# Designing a minibinder for holo-ACP synthase from Streptomycetaceae

Target sequence: MTSTAAMPKRRWNTLPTPHGEAAEMGPAHVGVDLVPLARARALVEPERAPVLRKMLTTAEYEQCTVTGRPDCEGVAGRLAAKEAVFKALRTSGRTLCWHEIEILTDAGGRPQVRLHGWTARHAATQGIAHIDVSITHDDPCAIAVALCTSEAPRLSGAASP

Starting binder sequence: DDDDDDEDDDALLRRVRALLLRAGVDVPEEDIWREDGMVVYRARDAYGRELTYYANVDPSDSDDVLYAFLLIQASYAR

In silico complex, binder last:
Amino acid sequence: MTSTAAMPKRRWNTLPTPHGEAAEMGPAHVGVDLVPLARARALVEPERAPVLRKMLTTAEYEQCTVTGRPDCEGVAGRLAAKEAVFKALRTSGRTLCWHEIEILTDAGGRPQVRLHGWTARHAATQGIAHIDVSITHDDPCAIAVALCTSEAPRLSGAASP
Amino acid sequence: DDDDDDEDDDALLRRVRALLLRAGVDVPEEDIWREDGMVVYRARDAYGRELTYYANVDPSDSDDVLYAFLLIQASYAR
């Protein structure tokens, strides 16, 4: 029987914790969505601008606008990201409110998530500490993945007042 | 006090119900209402789950805009 030396293990899901050896990071939830570019192409036509503005905030619309028109790939990516975030929030019985999940690109080109309204309150109730999103597009679609992470349970006093 | 908003809301709900039915979604009158400036309705998704939809629409929207938005919202419902 041959003993095989194991490849060096990668500790993707374990990190040194500041709280005891048994402590782990809080719950994490993943969402994914795919948006066909053809669907976004229909939405960027001038006659559909009122519909698109119900789905994008003014700031998002401005960031998607290239040479005075919304960009198909930028729109598709944001719609996919909104849905991916919504899935990762694990709501029950309620659908997405498009303006309540805002996807804005920072100066470095990275998408940032801002929550508003009921969606923000829901995330707070669930203890969501951070939402990360990654977006890519390649004909015929855009894909987004969202990761919602919570803080680990706190051990202050064993119970809150 | 100002009942005109109630009349506009009732008309909007009827418009939205009609457009949903055109899209193949039958929503009874008791399952659609106004809440916080949105039209809210209950309908079953393709898997038989009842969901509550929150649609950001108002009386000034044309039927074409309403219909297009409602179709998009239904395609993303989960």

All structures and binding changes here are predicted by a computational model, not measured.

## Variant 1

Q: If the binder's L51H/F69Y variant were built, would it be expected to beat the starting sequence at binding the target?

A: Probably not; they would be about even. Y69 keeps the packing of F69 against target K54, M55 and W98, suggesting room for an extra hydroxyl. H51 still rests on target T95 but loses G93. The starting design remains the parent sequence.

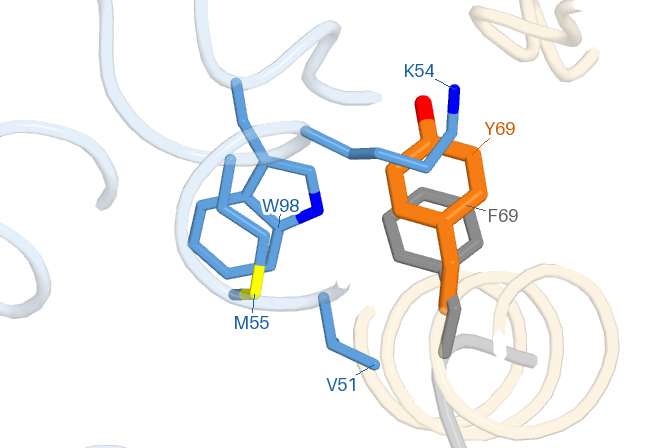
Close-up of F69Y, old side chain gray and new orange, with target V51, K54, M55 and W98 in blue. Here and below, any dashes link polar atoms that lie close in one sampled model; a bond that most other predictions lack is treated as absent in the text.

## Variant 2

Q: Compared with the parent sequence, does the D61Y/Q73W/R78Y version have improved predicted binding?

A: No, it declines sharply, and the model cannot place the binder reliably. Binder D61 forms a salt bridge with target K54 that tyrosine cannot make, whereas Q73 and R78 only graze the target. The lost charge pair is a plausible cause, though the three bulky rings could also interfere. None is kept.

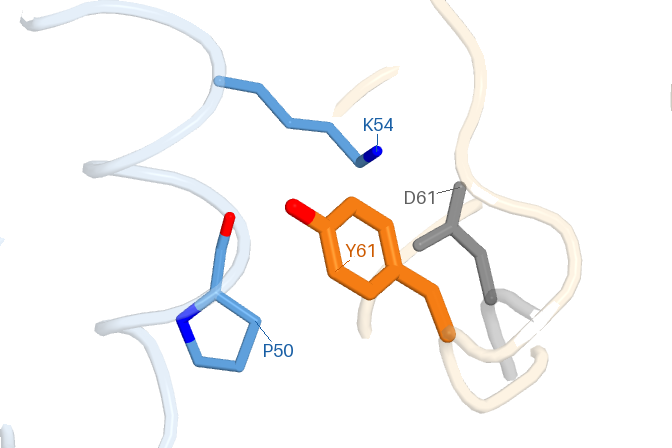
D61Y near target P50 and K54, with the variant laid onto the parent's pose.

## Variant 3

Q: How is the computed favourability of binding affected by Y54E/R78M?

A: It is essentially unaffected. Binder Y54 packs against target R94 and C97. Glutamate keeps the C97 contact and forms a salt bridge with R94, as binder E35 now does, but it also sits near the like charge of target E100. Gains and costs may cancel. M78 makes no lasting contact, and the parent sequence stands.

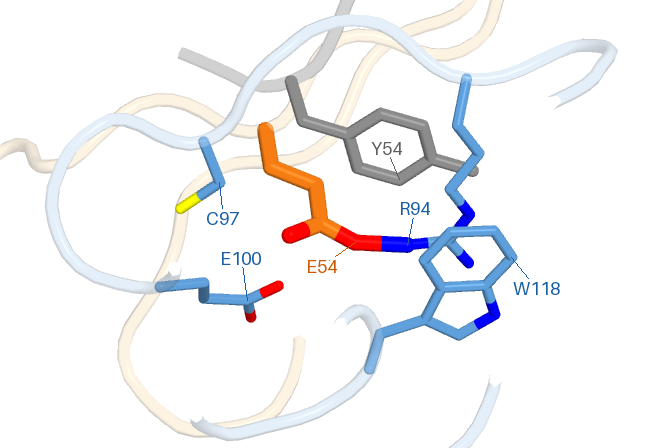
Y54E among target R94, C97, E100 and W118.

## Variant 4

Q: Is predicted binding lower or higher after V25I/E50V?

A: Higher, and both replacements enter the parent sequence. The contacts do not readily explain why. Binder position 25 stays off the interface, and V50 only brushes target G93. Nearby, binder Y54 trades a backbone hydrogen bond to target T95 for a hydrogen bond to R94. Valine suits a strand, so the effect may be indirect.

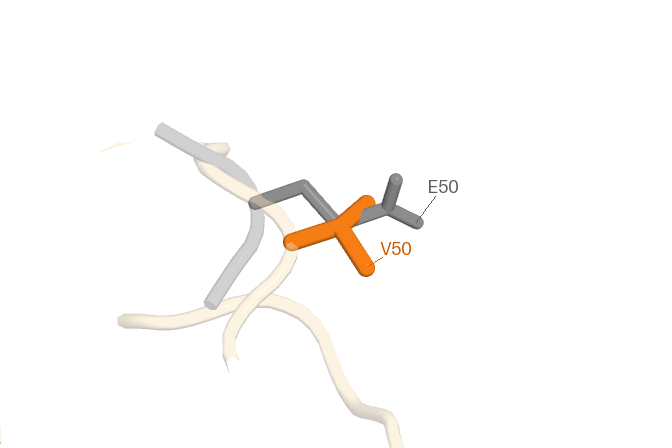
E50V, with no target residue near enough to draw.

## Variant 5

Q: Assuming D61A/Y76L were built, would it be expected to outdo the parent sequence?

A: Probably not; it would fall far short, with no reliable bound arrangement. Alanine cannot pair with target K54 as D61 does. Leucine lacks both the ring that Y76 lays against target R39, E83 and W98 and the ability to hydrogen-bond through its side chain. Either loss could matter, and both replacements are dropped.

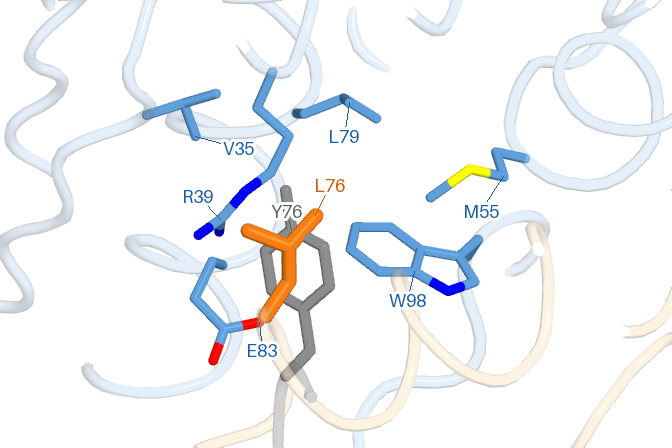
Y76L beside target V35, R39, M55, L79, E83 and W98.

## Variant 6

Q: Does the Y53W/Y76F version improve on the parent sequence in modelled binding?

A: Yes, binding improves, and both are carried forward. Binder F76 gives up tyrosine's hydrogen bond to target R39 but keeps its packing and adds V35, M55 and L79. These nonpolar neighbours may prefer a ring without a hydroxyl. W53 lies against target T95 as Y53 does, while binder Y54 regains its backbone bond to T95. The credit cannot be divided between the replacements.

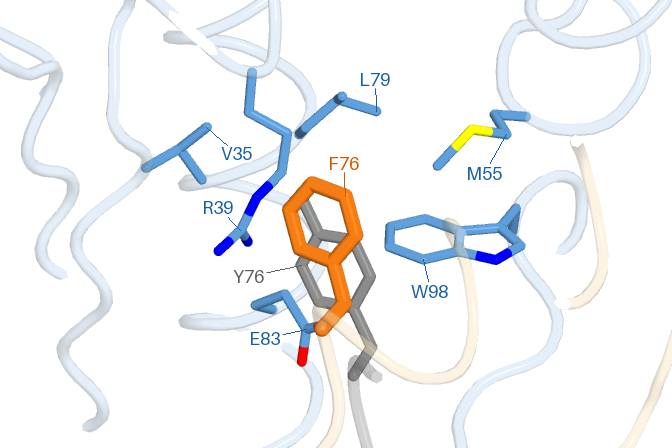
Y76F surrounded by target V35, R39, M55, L79, E83 and W98.

## Variant 7

Q: What does M38F/N56P/I72V do to the predicted favourability of binding?

A: It goes up, and all three join the parent sequence. Binder P56 retains the backbone hydrogen bond to target K54 and adds packing against it. Proline's rigidity may also steady the strand there. F38 takes over methionine's contact with target C97, and V72 preserves those with L43 and M55. Only P56 gains a contact, but its effect is not isolated.

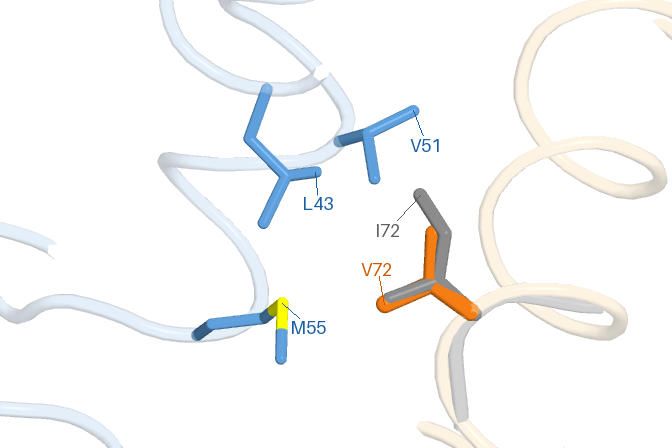
I72V next to target L43, V51 and M55.

## Variant 8

Q: After D6S/D58E/S75A, is computed binding lower or higher?

A: Neither; it is essentially the same. Binder position 6 has no persistent target contact, while 58 and 75 only skim target K54 and R39, respectively, before and after. Modest changes at the rim seem to offer little, and none is adopted.

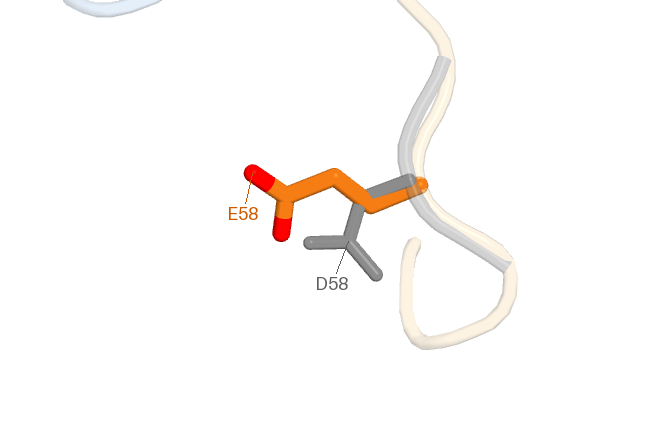
D58E, with no target residue in drawing range.

## Variant 9

Q: Would a V50L/S75A variant be expected to bind better than the parent sequence?

A: Probably not; the two would be level. Binder V50 has no consistent contact in the current parent, and the longer leucine just reaches target G93. A75 remains at the fringe of target R39. Neither builds real packing, and the parent sequence is unchanged.

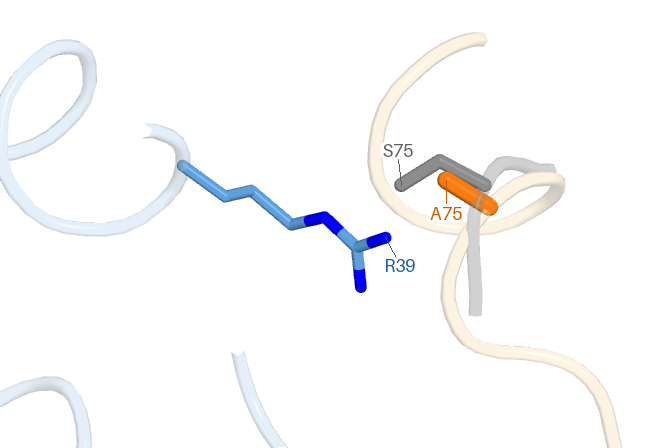
S75A near target R39.

## Variant 10

Q: Relative to the parent sequence, is predicted binding improved in the R42Y/D58E/S75A version?

A: No, it is on a par, so the parent stays. Binder position 42 is off the interface with either residue, and 58 and 75 remain marginal. Binder R78 gains a salt bridge with target D33 and packs against K87, without a net benefit. An exposed charge pair at a chain end may be worth little.

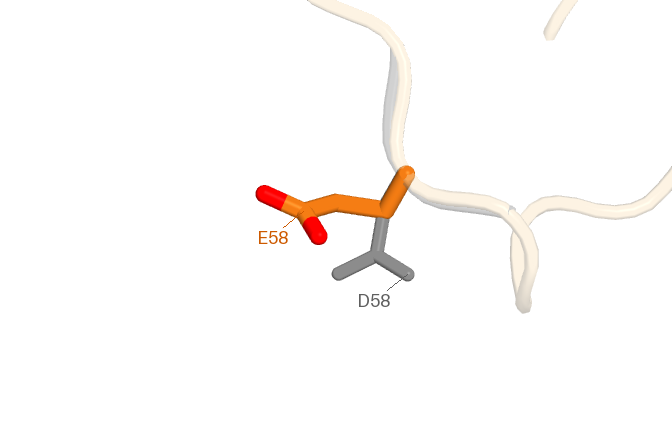
D58E, without any target residue close enough to show.

## Variant 11

Q: How does the modelled favourability of binding respond to F38A/L51Q/D61Q?

A: It drops steeply, and the variant is discarded. Binder A38 no longer reaches target C97, Q51 leaves G93 and T95, and Q61 reduces the salt bridge with K54 to a hydrogen bond. Binder T52 also loses its packing on target R94. Several supports weaken together, so no single replacement can be blamed.

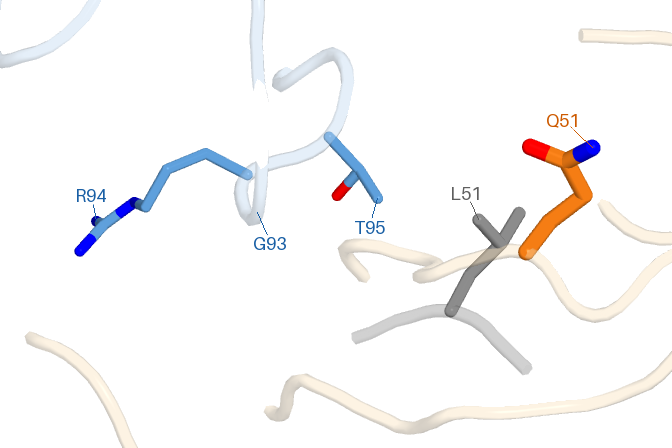
L51Q by target G93, R94 and T95.

## Variant 12

Q: Is binding predicted to be lower or higher with Y54A/L66D?

A: Much lower, with no dependable bound structure, so neither is kept. Alanine is probably too short to cover target R94 and C97, which both tyrosine and glutamate reach from binder position 54. Binder L66 hardly meets target K54, but aspartate is a poor helix former and could disturb the fold.

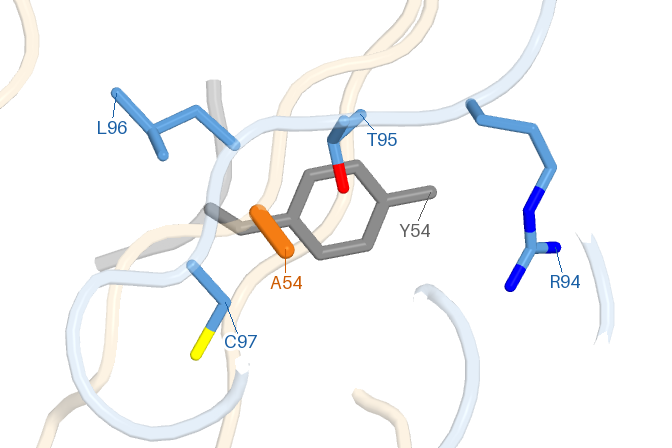
Y54A facing target R94, T95, L96 and C97.

## Variant 13

Q: If L51D/T52Y/W53T were built, would it be expected to surpass the parent sequence?

A: Probably not; it would fall short, and the parent stays. Binder Y52 keeps the backbone hydrogen bonds to target G93 and T95 but loses threonine's packing on R94. D51 and T53 only brush the loop that leucine and tryptophan press against. Backbone pairing apparently works best with side-chain packing around it.

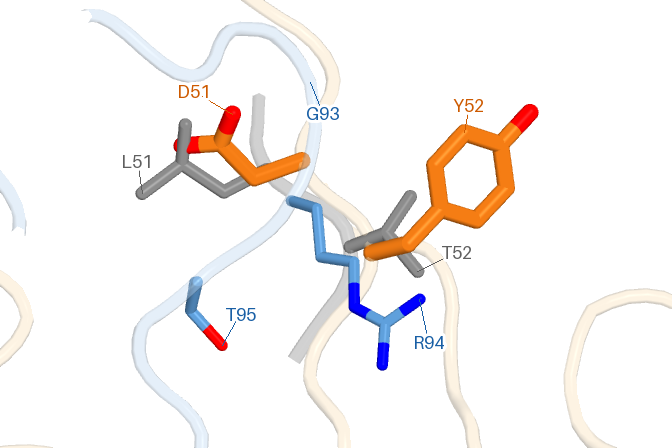
T52Y and L51D along target G93, R94 and T95.

## Variant 14

Q: Does the W53Y/P56N version show better computed binding than the parent sequence?

A: No, it declines greatly, so W53 and P56 stay. Both replacements restore starting residues. Binder N56 keeps its backbone bond to target K54 but loses the packing. Y53 still contacts target T95, yet binder Y54 loses its backbone bond there. Tryptophan and proline may together hold this strand in place.

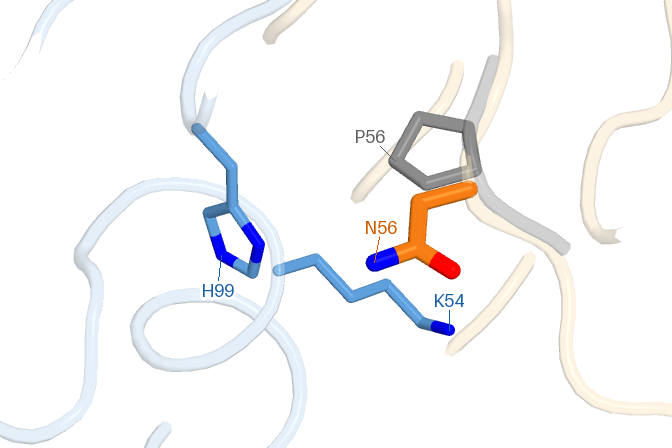
P56N with target K54 and H99.

## Variant 15

Q: How is the predicted favourability of binding affected by P56A/L70A/A77K?

A: It goes far down, and the binder finds no convincing position on the target. Of the three original binder residues, only P56 has steady contact, against target K54. Losing its ring is a likely contributor, although trimming L70 could loosen the binder's own fold. The parent sequence is retained.

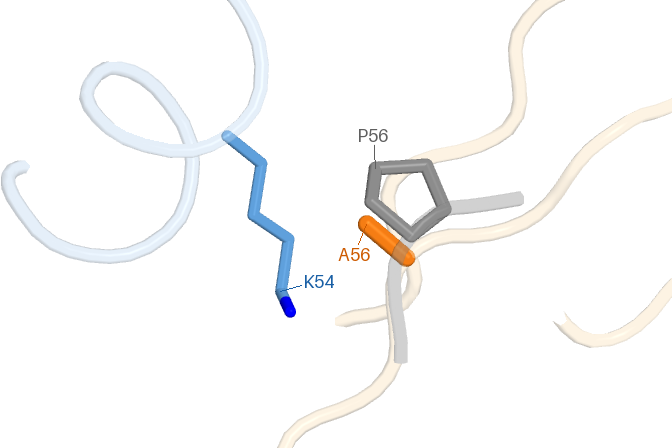
P56A beside target K54, with the variant overlaid on the parent's pose.

## Variant 16

Q: Is modelled binding lower or higher after P56N/F76W?

A: Lower, so neither is adopted. Binder N56 gains a hydrogen bond to target H99 but again lacks proline's packing on K54. W76 reaches target L43 and loses M55, while binder A68 slips off target R48. The larger ring may shift the fit, but with proline also gone, its own cost is uncertain.

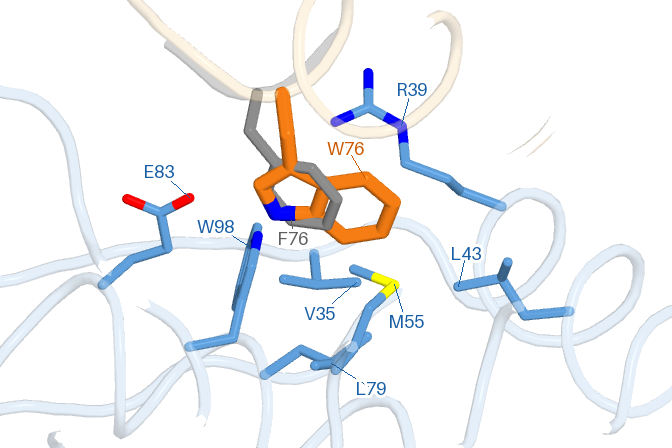
F76W among target V35, R39, L43, M55, L79, E83 and W98.

## Variant 17

Q: Assuming T52D/A68D were built, would it be expected to beat the parent sequence?

A: Probably not; they would be even, and the parent stands. Binder D52 keeps threonine's backbone bonds to target G93 and T95 and its packing on R94. D68 forms a salt bridge with target R48 and packs against V51, but binder F69 loses target M55. The new charge pair may merely offset that loss.

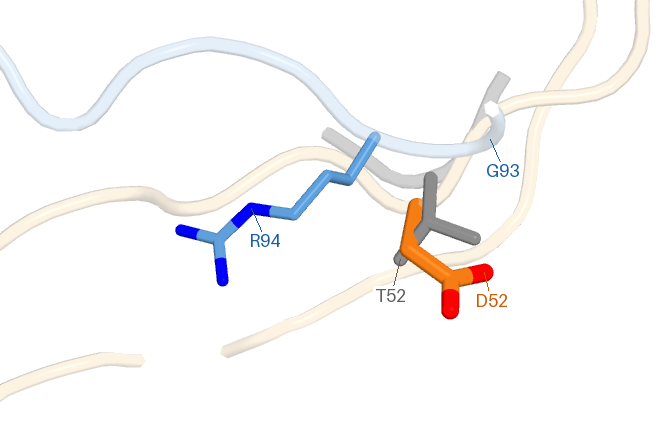
T52D next to target G93 and R94.

## Variant 18

Q: Compared with the parent sequence, does L66F/F69Q/R78K have improved predicted binding?

A: No, it declines heavily, and none is kept. Binder Q69 hydrogen-bonds to target K54 but abandons M55 and W98, which phenylalanine and tyrosine both cover. That lost packing is the likeliest cause, though binder P56 also loses its backbone bond to K54. F66 stays peripheral, and the salt bridge from K78 to target D33 does not compensate.

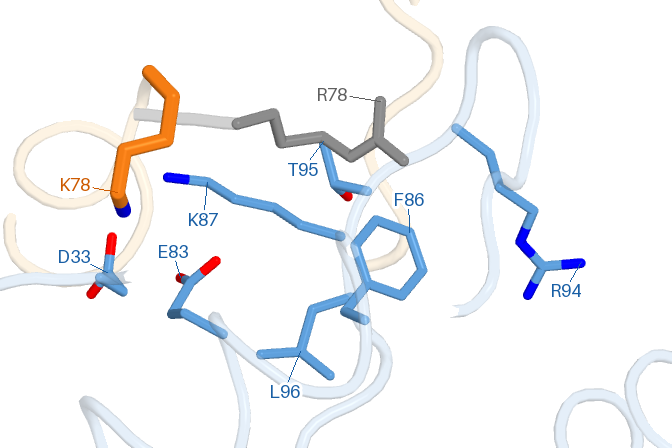
R78K amid target D33, E83, F86, K87, R94, T95 and L96.

## What this target wants from a binder

The best design is variant 7, which carries V25I/M38F/E50V/Y53W/N56P/I72V/Y76F. It has a confidently modelled interface and is predicted to bind far better than the start.

Final binder sequence: DDDDDDEDDDALLRRVRALLLRAGIDVPEEDIWREDGFVVYRARDAYGRVLTWYAPVDPSDSDDVLYAFLLVQASFAR

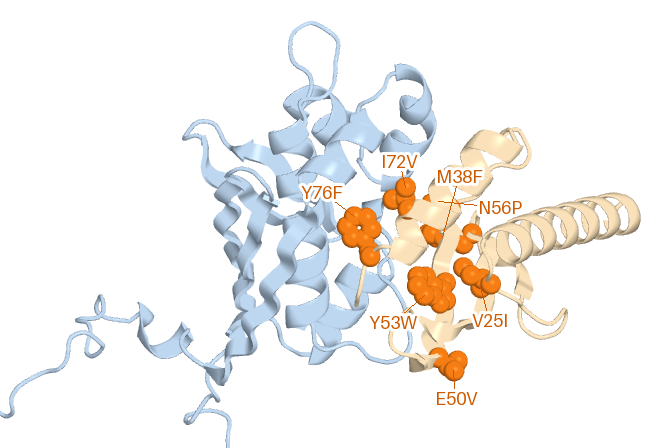
The final complex, target pale blue and binder pale orange, with side chains that differ from the start as orange spheres.

The predictions favor a binder strand paired with the target loop from G93 to C97. Binder position 52 supplies backbone hydrogen bonds, with threonine or aspartate. Around it they favor leucine or histidine at 51, tryptophan at 53, tyrosine or glutamate at 54, and phenylalanine at 38.

They also favor nonpolar packing from the binder's second helix and tail: an aromatic ring at 69 against target M55 and W98, valine at 72 against L43 and M55, and phenylalanine at 76 among V35, M55, L79 and W98. Target K54 appears best served by binder P56 and D61 together, while binder D64 pairs with target R48.

What to avoid is inferred from combined replacements: removing P56 or the charge at 61, shrinking 38, 53 or 54 to a small side chain, and trading the ring at 69 for glutamine. Extra salt bridges at the rim bring no net predicted gain.